The target was a DUF952 domain-containing protein from Streptomyces.

Target sequence: MLFHVVPLDDWLHAPDRPYAPRALAEEGFIPCTADEELALAVADAHFRDAVGPVMALMIDERRLDARVCWEPAPRIHGRVNRSAVAGMLEVRRDADGRAVEFALWS

Starting nanobody, numbered sequentially along the chain: EVQLVESGGGLVQPGGSLRLSCAASGRPVSELNVGWFRQAPGQEREFVALITGIDGRTDYSDSAKGRFTISRDNAKNTVYLQMNSLKPEDTGVYFCAAWGPNQPTPTYWGQGTQVTVSS

Folding the sequences together gives this model.
Amino acid sequence: MLFHVVPLDDWLHAPDRPYAPRALAEEGFIPCTADEELALAVADAHFRDAVGPVMALMIDERRLDARVCWEPAPRIHGRVNRSAVAGMLEVRRDADGRAVEFALWS
Amino acid sequence: EVQLVESGGGLVQPGGSLRLSCAASGRPVSELNVGWFRQAPGQEREFVALITGIDGRTDYSDSAKGRFTISRDNAKNTVYLQMNSLKPEDTGVYFCAAWGPNQPTPTYWGQGTQVTVSS
């Protein structure tokens, strides 16, 4: 299971197309983490100023069309077919924008 | 099974206002994450706004911020999109959508309602 942190409105952009964040265009890959705790740390480090909900996508590598490289961390080298996303968690943030836990998206 | 029916679309002049309604059935809207999407002719469908079920938080696309307000009436099981300061760029079919349990993408879609902003 790969985890990718994204603002909800970015995930919902162009919902009929494969997911292609700005990082893919700018860096050539989509950064992921191998576990939930690292994903929470990424949200804390890089998404403190996000205005809307921040999500962690749960991406099943076995359903993913794009290639994944595991050096030094998992990176997706292409767009994400939305059928590869098995679930989504919300990053709960405190008043200072610190990522404190995940909540179910339900 | 959740069903969504949009209404309230129409023809309006630039600067005008419309309120869209999304009547839900099958589950309470207080248990659903509900959003609005739109699609103009020749364009891809785009996100407009959403309201979360559990805590009623809202989120908006950049184009909607400051002009559109999403809200809900749990007693009527209905989600609303109040659209103010409408521009020709807001023209399109507006779809109500709802997420199923634990789904990253909307599971349920309405048929859409046409909004046309034209002088």

All structures and changes in binding described here were predicted by computation, not measured.

The first mutant combined N102G and P104W in the binder's CDR3. Asn102 had hydrogen bonded backbone to backbone with target Trp105, while Pro104 lay against target Trp11, Val85, Gly87 and Met88, its backbone bonding to Trp11. The mutant ranked about level with the starting design, which remained the running best. Gly102 made no lasting contact, but the new tryptophan kept the Trp11 bond and spread across target residues 85 to 88 and Trp105. Gains and losses may have cancelled.

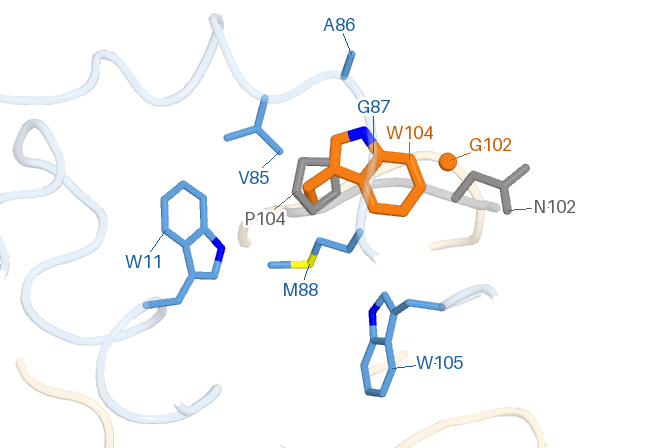
P104W and N102G near target Trp11, Val85, Met88 and Trp105, with old side chains in gray, new ones in orange and target residues in blue. Dashes in these pictures mark polar contacts in a single prediction; the text follows the consensus of the predictions, so the two can differ.

Q103M replaced a CDR3 glutamine that only grazed target Met88 and Trp105. Predicted binding was essentially unchanged, and the substitution was dropped. Methionine skimmed the same residues, so a more hydrophobic side chain apparently found little to bury here.

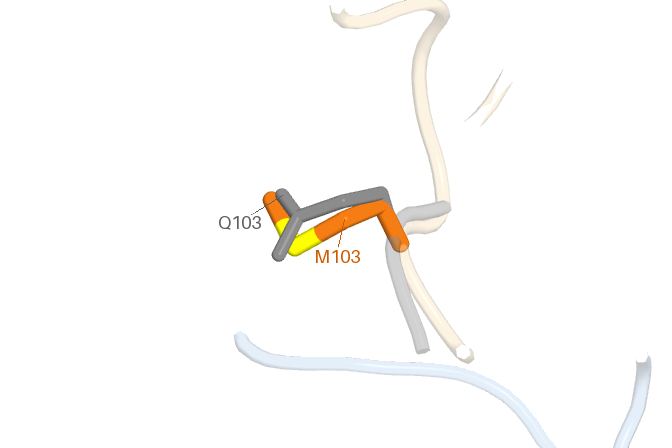
Q103M, with no target residue near enough to be drawn.

T52F in CDR2 was paired with W99G in CDR3. Binder Thr52 had rested against target Trp105, and Trp99 against both Leu12 and Trp105. This mutant was a far poorer predicted binder. Phe52 reached target Leu8, Trp105 and Ser106, but Gly99 offered nothing, and binder Asn33 lost its hydrogen bond to the Ser106 backbone. Removing a large ring from between hydrophobic target residues was a plausible cause, although the substitutions were not tested separately.

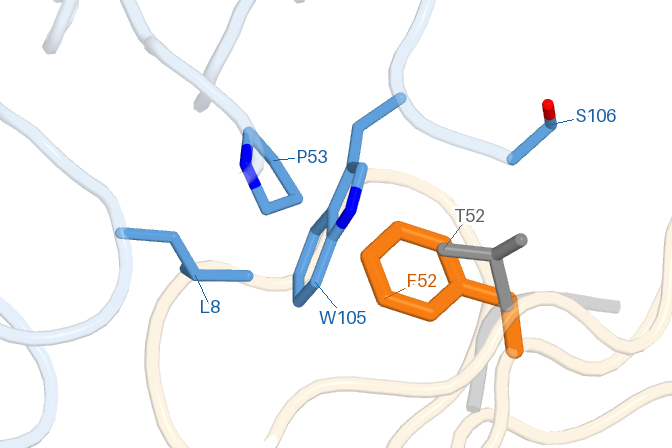
T52F beside target Leu8, Pro53, Trp105 and Ser106.

D59V and P104I changed the binder's CDR2 aspartate, which touched target Pro53 and sat near the like-charged Asp9, and its CDR3 proline by target Trp11. The ranking hardly moved. Val59 kept the Pro53 contact without the charge, and Ile104 reproduced the proline's contacts. Any relief of repulsion may have been offset at binder Asn33, which let go of target Trp105 and Ser106.

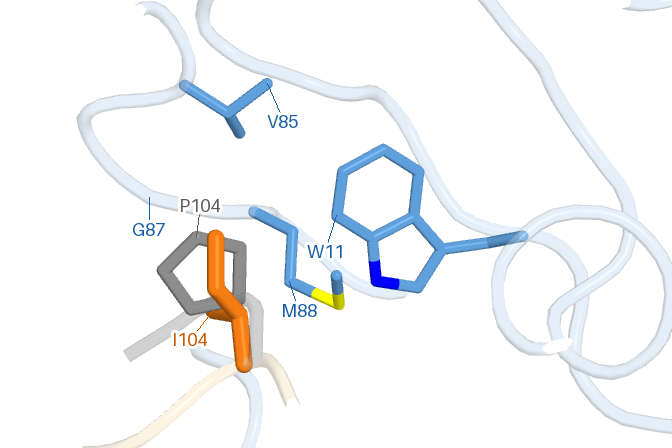
P104I among target Trp11, Val85, Gly87 and Met88.

Both L50A and I54P lay in CDR2, where Leu50 had contacted target Leu8 and Ile54 had brushed Ser106. The mutant ranked much like the running best. Ala50 only just reached target Leu8 and Leu12, while Pro54 met Trp105 and binder Thr52 and Trp99 lost touch with that ring. Contacts seemed to have been redistributed without net benefit.

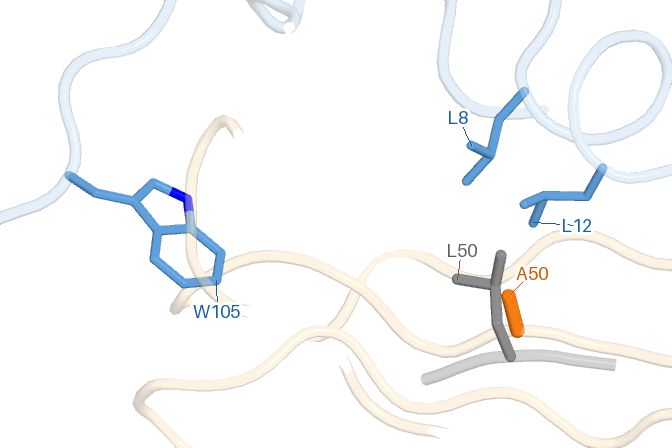
L50A with target Leu8, Leu12 and Trp105.

E31D shortened a CDR1 glutamate at the fringe of target Ser106, and the accompanying T52A trimmed the CDR2 threonine that met target Trp105. The pair ranked worse. Asp31 had no persistent partner, and Ala52 retained only a faint contact with Ser106. The lost packing against Trp105 was the likelier cause, since the glutamate had touched so little.

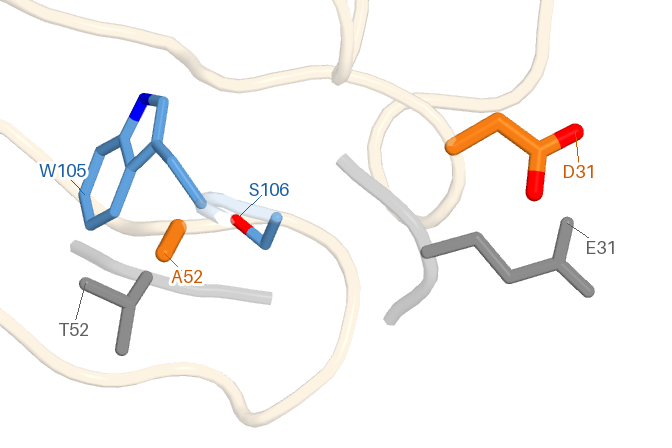
T52A and E31D near target Trp105 and Ser106.

N102Y and P104N returned to the CDR3 residues that bonded to target Trp105 and nestled beside Trp11, respectively. The result was a much poorer predicted binder. The complex could not be modelled reliably, so no new contacts could be assigned. Bulk at binder position 102, a polar amide in the largely nonpolar site around position 104, or both may have unsettled the loop.

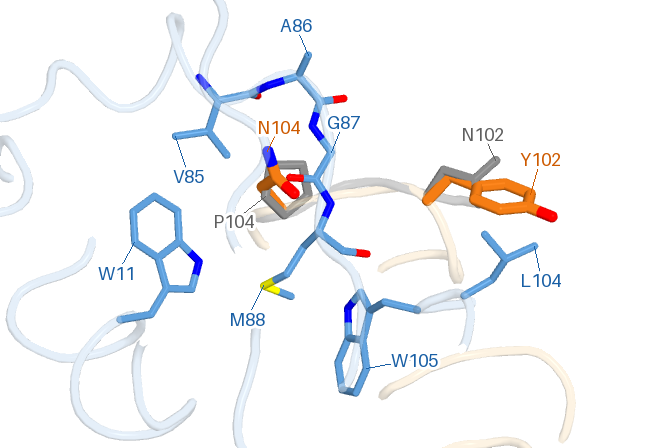
P104N and N102Y laid onto the earlier design's pose, near target Trp11, Val85, Met88 and Trp105.

N33I in CDR1 was combined with T52R in CDR2. Both original residues had touched target Trp105, and Asn33 also bonded to the Ser106 backbone. This mutant ranked better and became the running best. Ile33 lay against Trp105 and Ser106, while Arg52 kept the Trp105 contact, bonded to the Ser106 backbone and formed a salt bridge with target Glu90. Binder Leu50 moved from Leu8 to Trp105, and the backbone of binder Gln103 gained a hydrogen bond to Trp105. Closer enclosure of that ring and the new charge pair could each have helped.

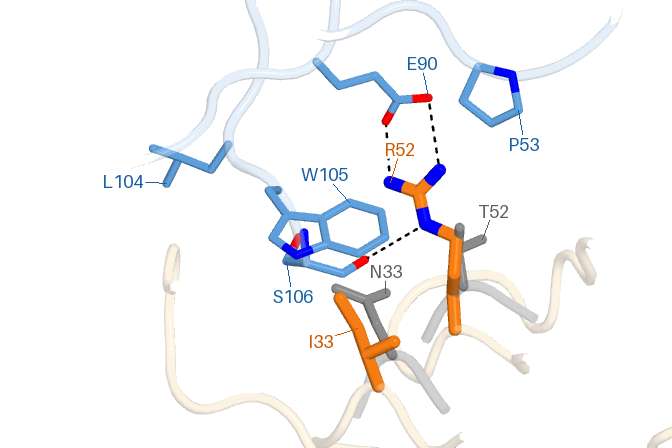
T52R and N33I with target Glu90, Trp105 and Ser106.

On this background, L50Y and N102V were made together. Binder Leu50 now contacted target Trp105, and Asn102 touched target Leu104 and bonded to the backbones of Met88 and Trp105. The mutant ranked far worse. The nanobody shifted on the target: Tyr50 and Ile33 went to Leu12, Ile33 left Trp105 and Ser106, and Val102 merely skirted Gly87, Met88 and Trp105. Either the larger ring or the branched valine may have been incompatible with the previous arrangement.

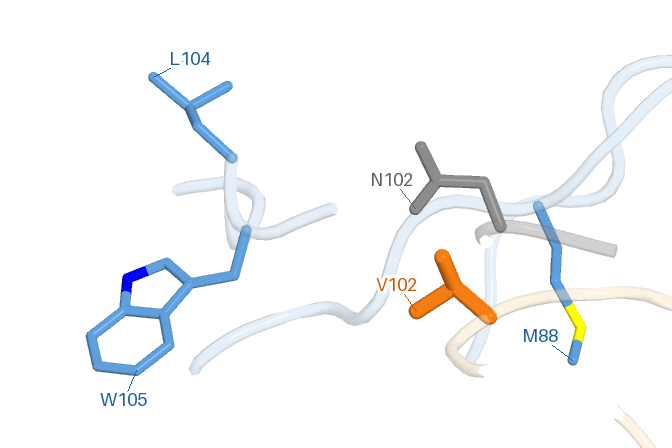
N102V near target Met88, Leu104 and Trp105.

I33P and R52T replaced the binder isoleucine lying against target Trp105 and Ser106 and the arginine that bridged to Glu90. Predicted binding stayed about the same, so Ile33 and Arg52 were retained. Pro33 kept the isoleucine's contacts, Thr52 still met Trp105, and binder Gly53 gained a backbone hydrogen bond with Ser106. The Arg52 salt bridge thus appeared dispensable in this context, perhaps because the new bond compensated or because nonpolar packing at position 33 mattered more.

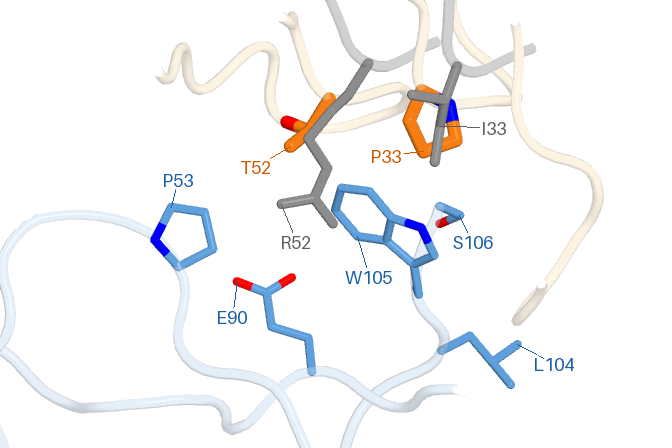
R52T and I33P with target Glu90, Trp105 and Ser106.

L50Y was next paired with Q103F, altering the leucine against target Trp105 and the glutamine whose backbone bonded to it. A far poorer predicted binder resulted. Tyr50 again settled on target Leu12, Phe103 scarcely reached Met88, and binder Arg52 lost both Glu90 and Trp105. Since both Tyr50 mutants gave up Trp105 contacts, the tyrosine was a reasonable suspect, though it was never tested alone.

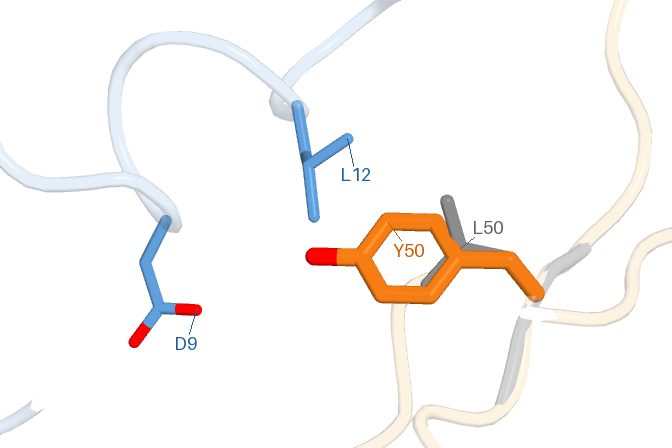
L50Y near target Asp9 and Leu12, with the old binder laid onto the new pose.

The single substitution P104V replaced the binder proline seated among target Trp11, Val85, Gly87 and Met88. It ranked worse. Valine preserved those contacts and the backbone bond to Trp11, but neighbouring Asn102 lost target Leu104 and Gln103 lost its bond to Trp105. Proline may have helped to shape the loop, although the earlier level results with isoleucine and tryptophan, each in a pair, suggested that it was not irreplaceable.

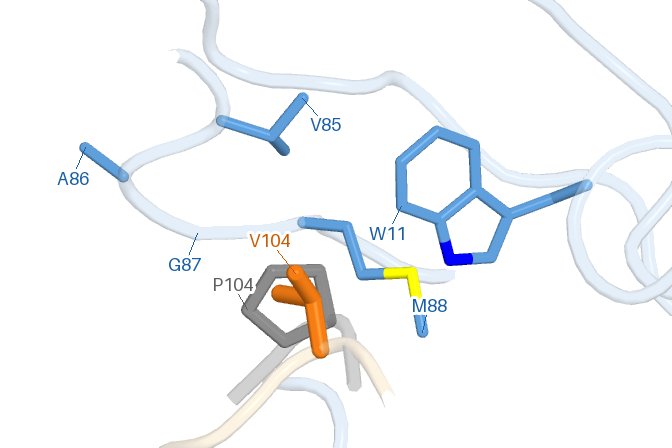
P104V among target Trp11, Val85, Ala86, Gly87 and Met88.

L50F and N102F put phenylalanines in place of the leucine beside target Trp105 and the asparagine that bonded to the Met88 and Trp105 backbones. The mutant fell far below the running best in rank. Phe102 contacted target Leu104 and Trp105, with a backbone bond to the latter, but no longer bonded to Met88. Phe50 turned to Leu12, and binder Arg52 and Gln103 disengaged from Trp105. The added rings probably disturbed the fit around that tryptophan.

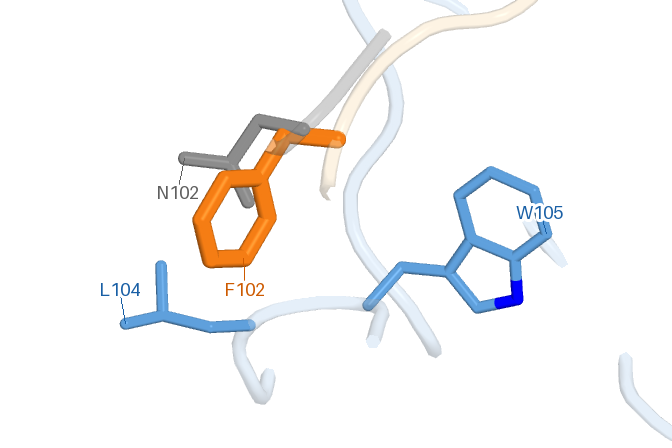
N102F beside target Leu104 and Trp105.

N102G was then combined with T105L, also in CDR3, removing the same asparagine and a binder threonine that lightly touched target Trp11 and Arg82. This was a better predicted binder, and it became the running best. Gly102 gave up the hydrogen bonds and only grazed target Ala86 and Gly87, whereas Leu105 sat firmly against Trp11 and Arg82. In the framework, Phe37 regained target Leu12, and Glu44 and Arg45 engaged Ala14. Leucine plausibly buried more nonpolar surface and glycine may have eased the turn, but their contributions were not separated.

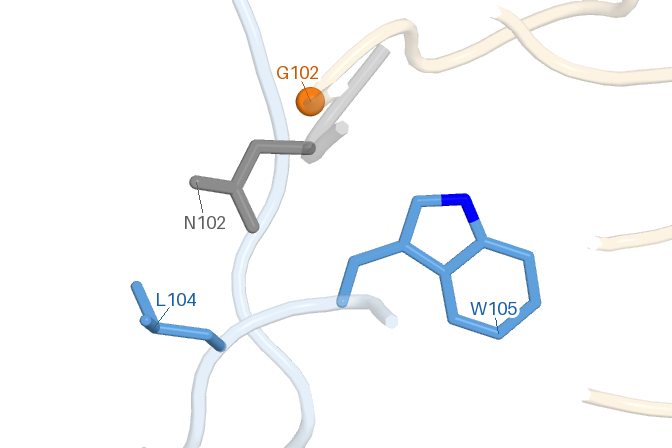
N102G near target Leu104 and Trp105.

I54F changed a CDR2 isoleucine that had no consistent contact with the target. The ranking was effectively unchanged, and isoleucine stayed. Phenylalanine found no partner either, as expected for a position outside the interface.

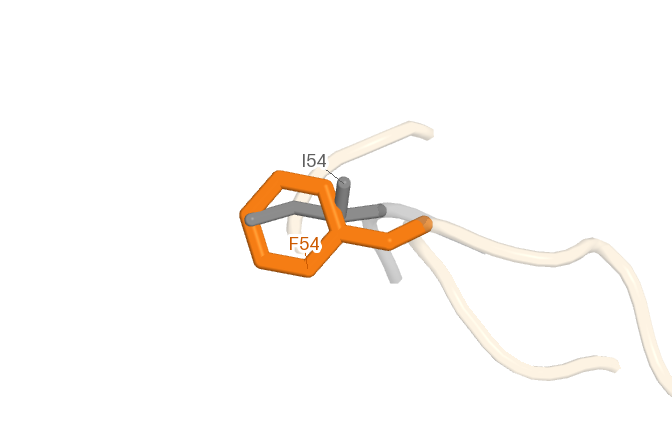
I54F, with no target residue within drawing range.

G53A added a methyl group to the adjacent CDR2 glycine, which likewise lacked a stable target contact. The mutant ranked better and was carried forward as the running best. Ala53 made only marginal contact with target Ser106, which hardly explained the gain. Alanine restricts the backbone more than glycine and may have steadied the loop carrying Arg52.

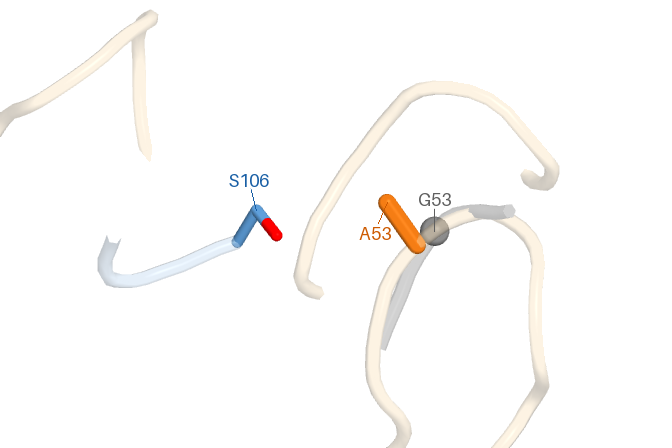
G53A beside target Ser106.

L50F and R57K altered CDR2 residues that had, respectively, contacted target Trp105 and formed a salt bridge with Glu90. The mutant was a poorer predicted binder. Phe50 this time kept Trp105 and added target Leu8 and Leu12, but Lys57 held no contact, and binder Asp59 came close to the like-charged target Asp9. Lysine's shorter reach may have cost the salt bridge, although a penalty from the aromatic ring could not be excluded.

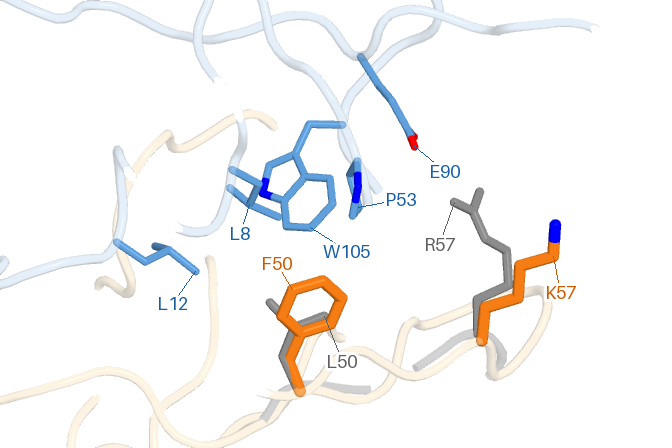
L50F and R57K with target Leu8, Leu12, Glu90 and Trp105.

G102H and P104R replaced the CDR3 glycine at the edge of target Ala86 and Gly87 and the proline beside Trp11. This mutant ranked far worse. His102 formed no lasting contact. Arg104 kept the proline's contacts, added target Ala86 and bonded to the Val85 backbone, so the contacts did not account for the decline. A charge in a mostly nonpolar site, or renewed bulk at binder position 102, may have been responsible.

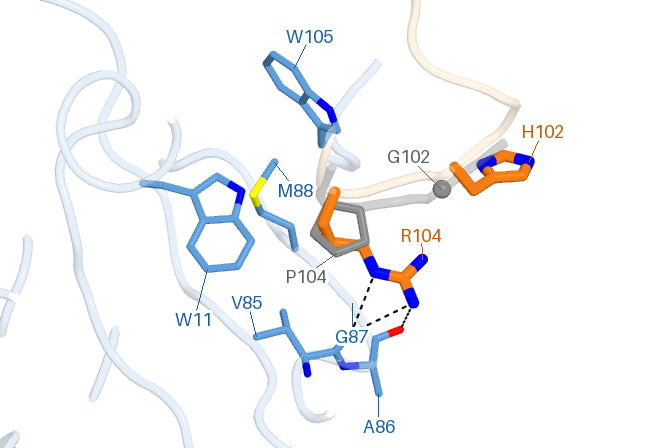
P104R and G102H near target Trp11, Val85, Ala86, Met88 and Trp105.

The best design overall was the G53A mutant, which also carried N33I, T52R, N102G and T105L. It was a far better predicted binder than the starting nanobody, and its interface was modelled with confidence.

Final sequence: EVQLVESGGGLVQPGGSLRLSCAASGRPVSELIVGWFRQAPGQEREFVALIRAIDGRTDYSDSAKGRFTISRDNAKNTVYLQMNSLKPEDTGVYFCAAWGPGQPLPTYWGQGTQVTVSS

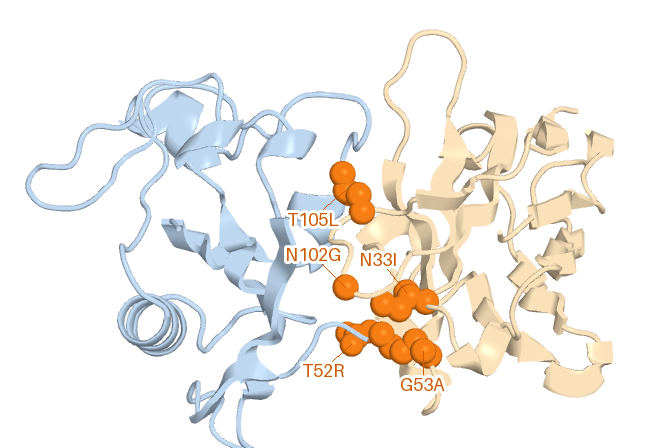
The whole final complex, with the target in pale blue, the binder in pale orange and side chains that differ from the start as orange spheres.

The predictions favored a binder that enclosed two target tryptophans. Target Trp105 was surrounded by binder Ile33, Leu50, Arg52 and Trp99 and bonded to the Gln103 backbone, while target Trp11 was held by binder Pro104 and Leu105. The preferred pattern was a nonpolar residue at binder position 33, leucine at 50 and 105, tryptophan at 99, proline at 104, and small residues at 53 (alanine) and 102 (glycine). Arginines at 52 and 57 paired with target Glu90, although threonine served at 52 alongside Pro33. In the unvaried framework, Phe37 and Phe47 covered target Leu12, and Glu44 and Arg45 formed salt bridges with target Arg17 and Asp16.

The predictions disfavored valine at binder position 104 and, with the caveat that these were tested only in pairs, aromatic rings at 50, ringed or β-branched side chains at 102, asparagine or arginine at 104, alanine at 52, lysine at 57 and removal of Trp99. Phenylalanine at 54 and methionine at 103 offered no advantage, and extra contacts at a substituted residue did not by themselves make a better predicted binder.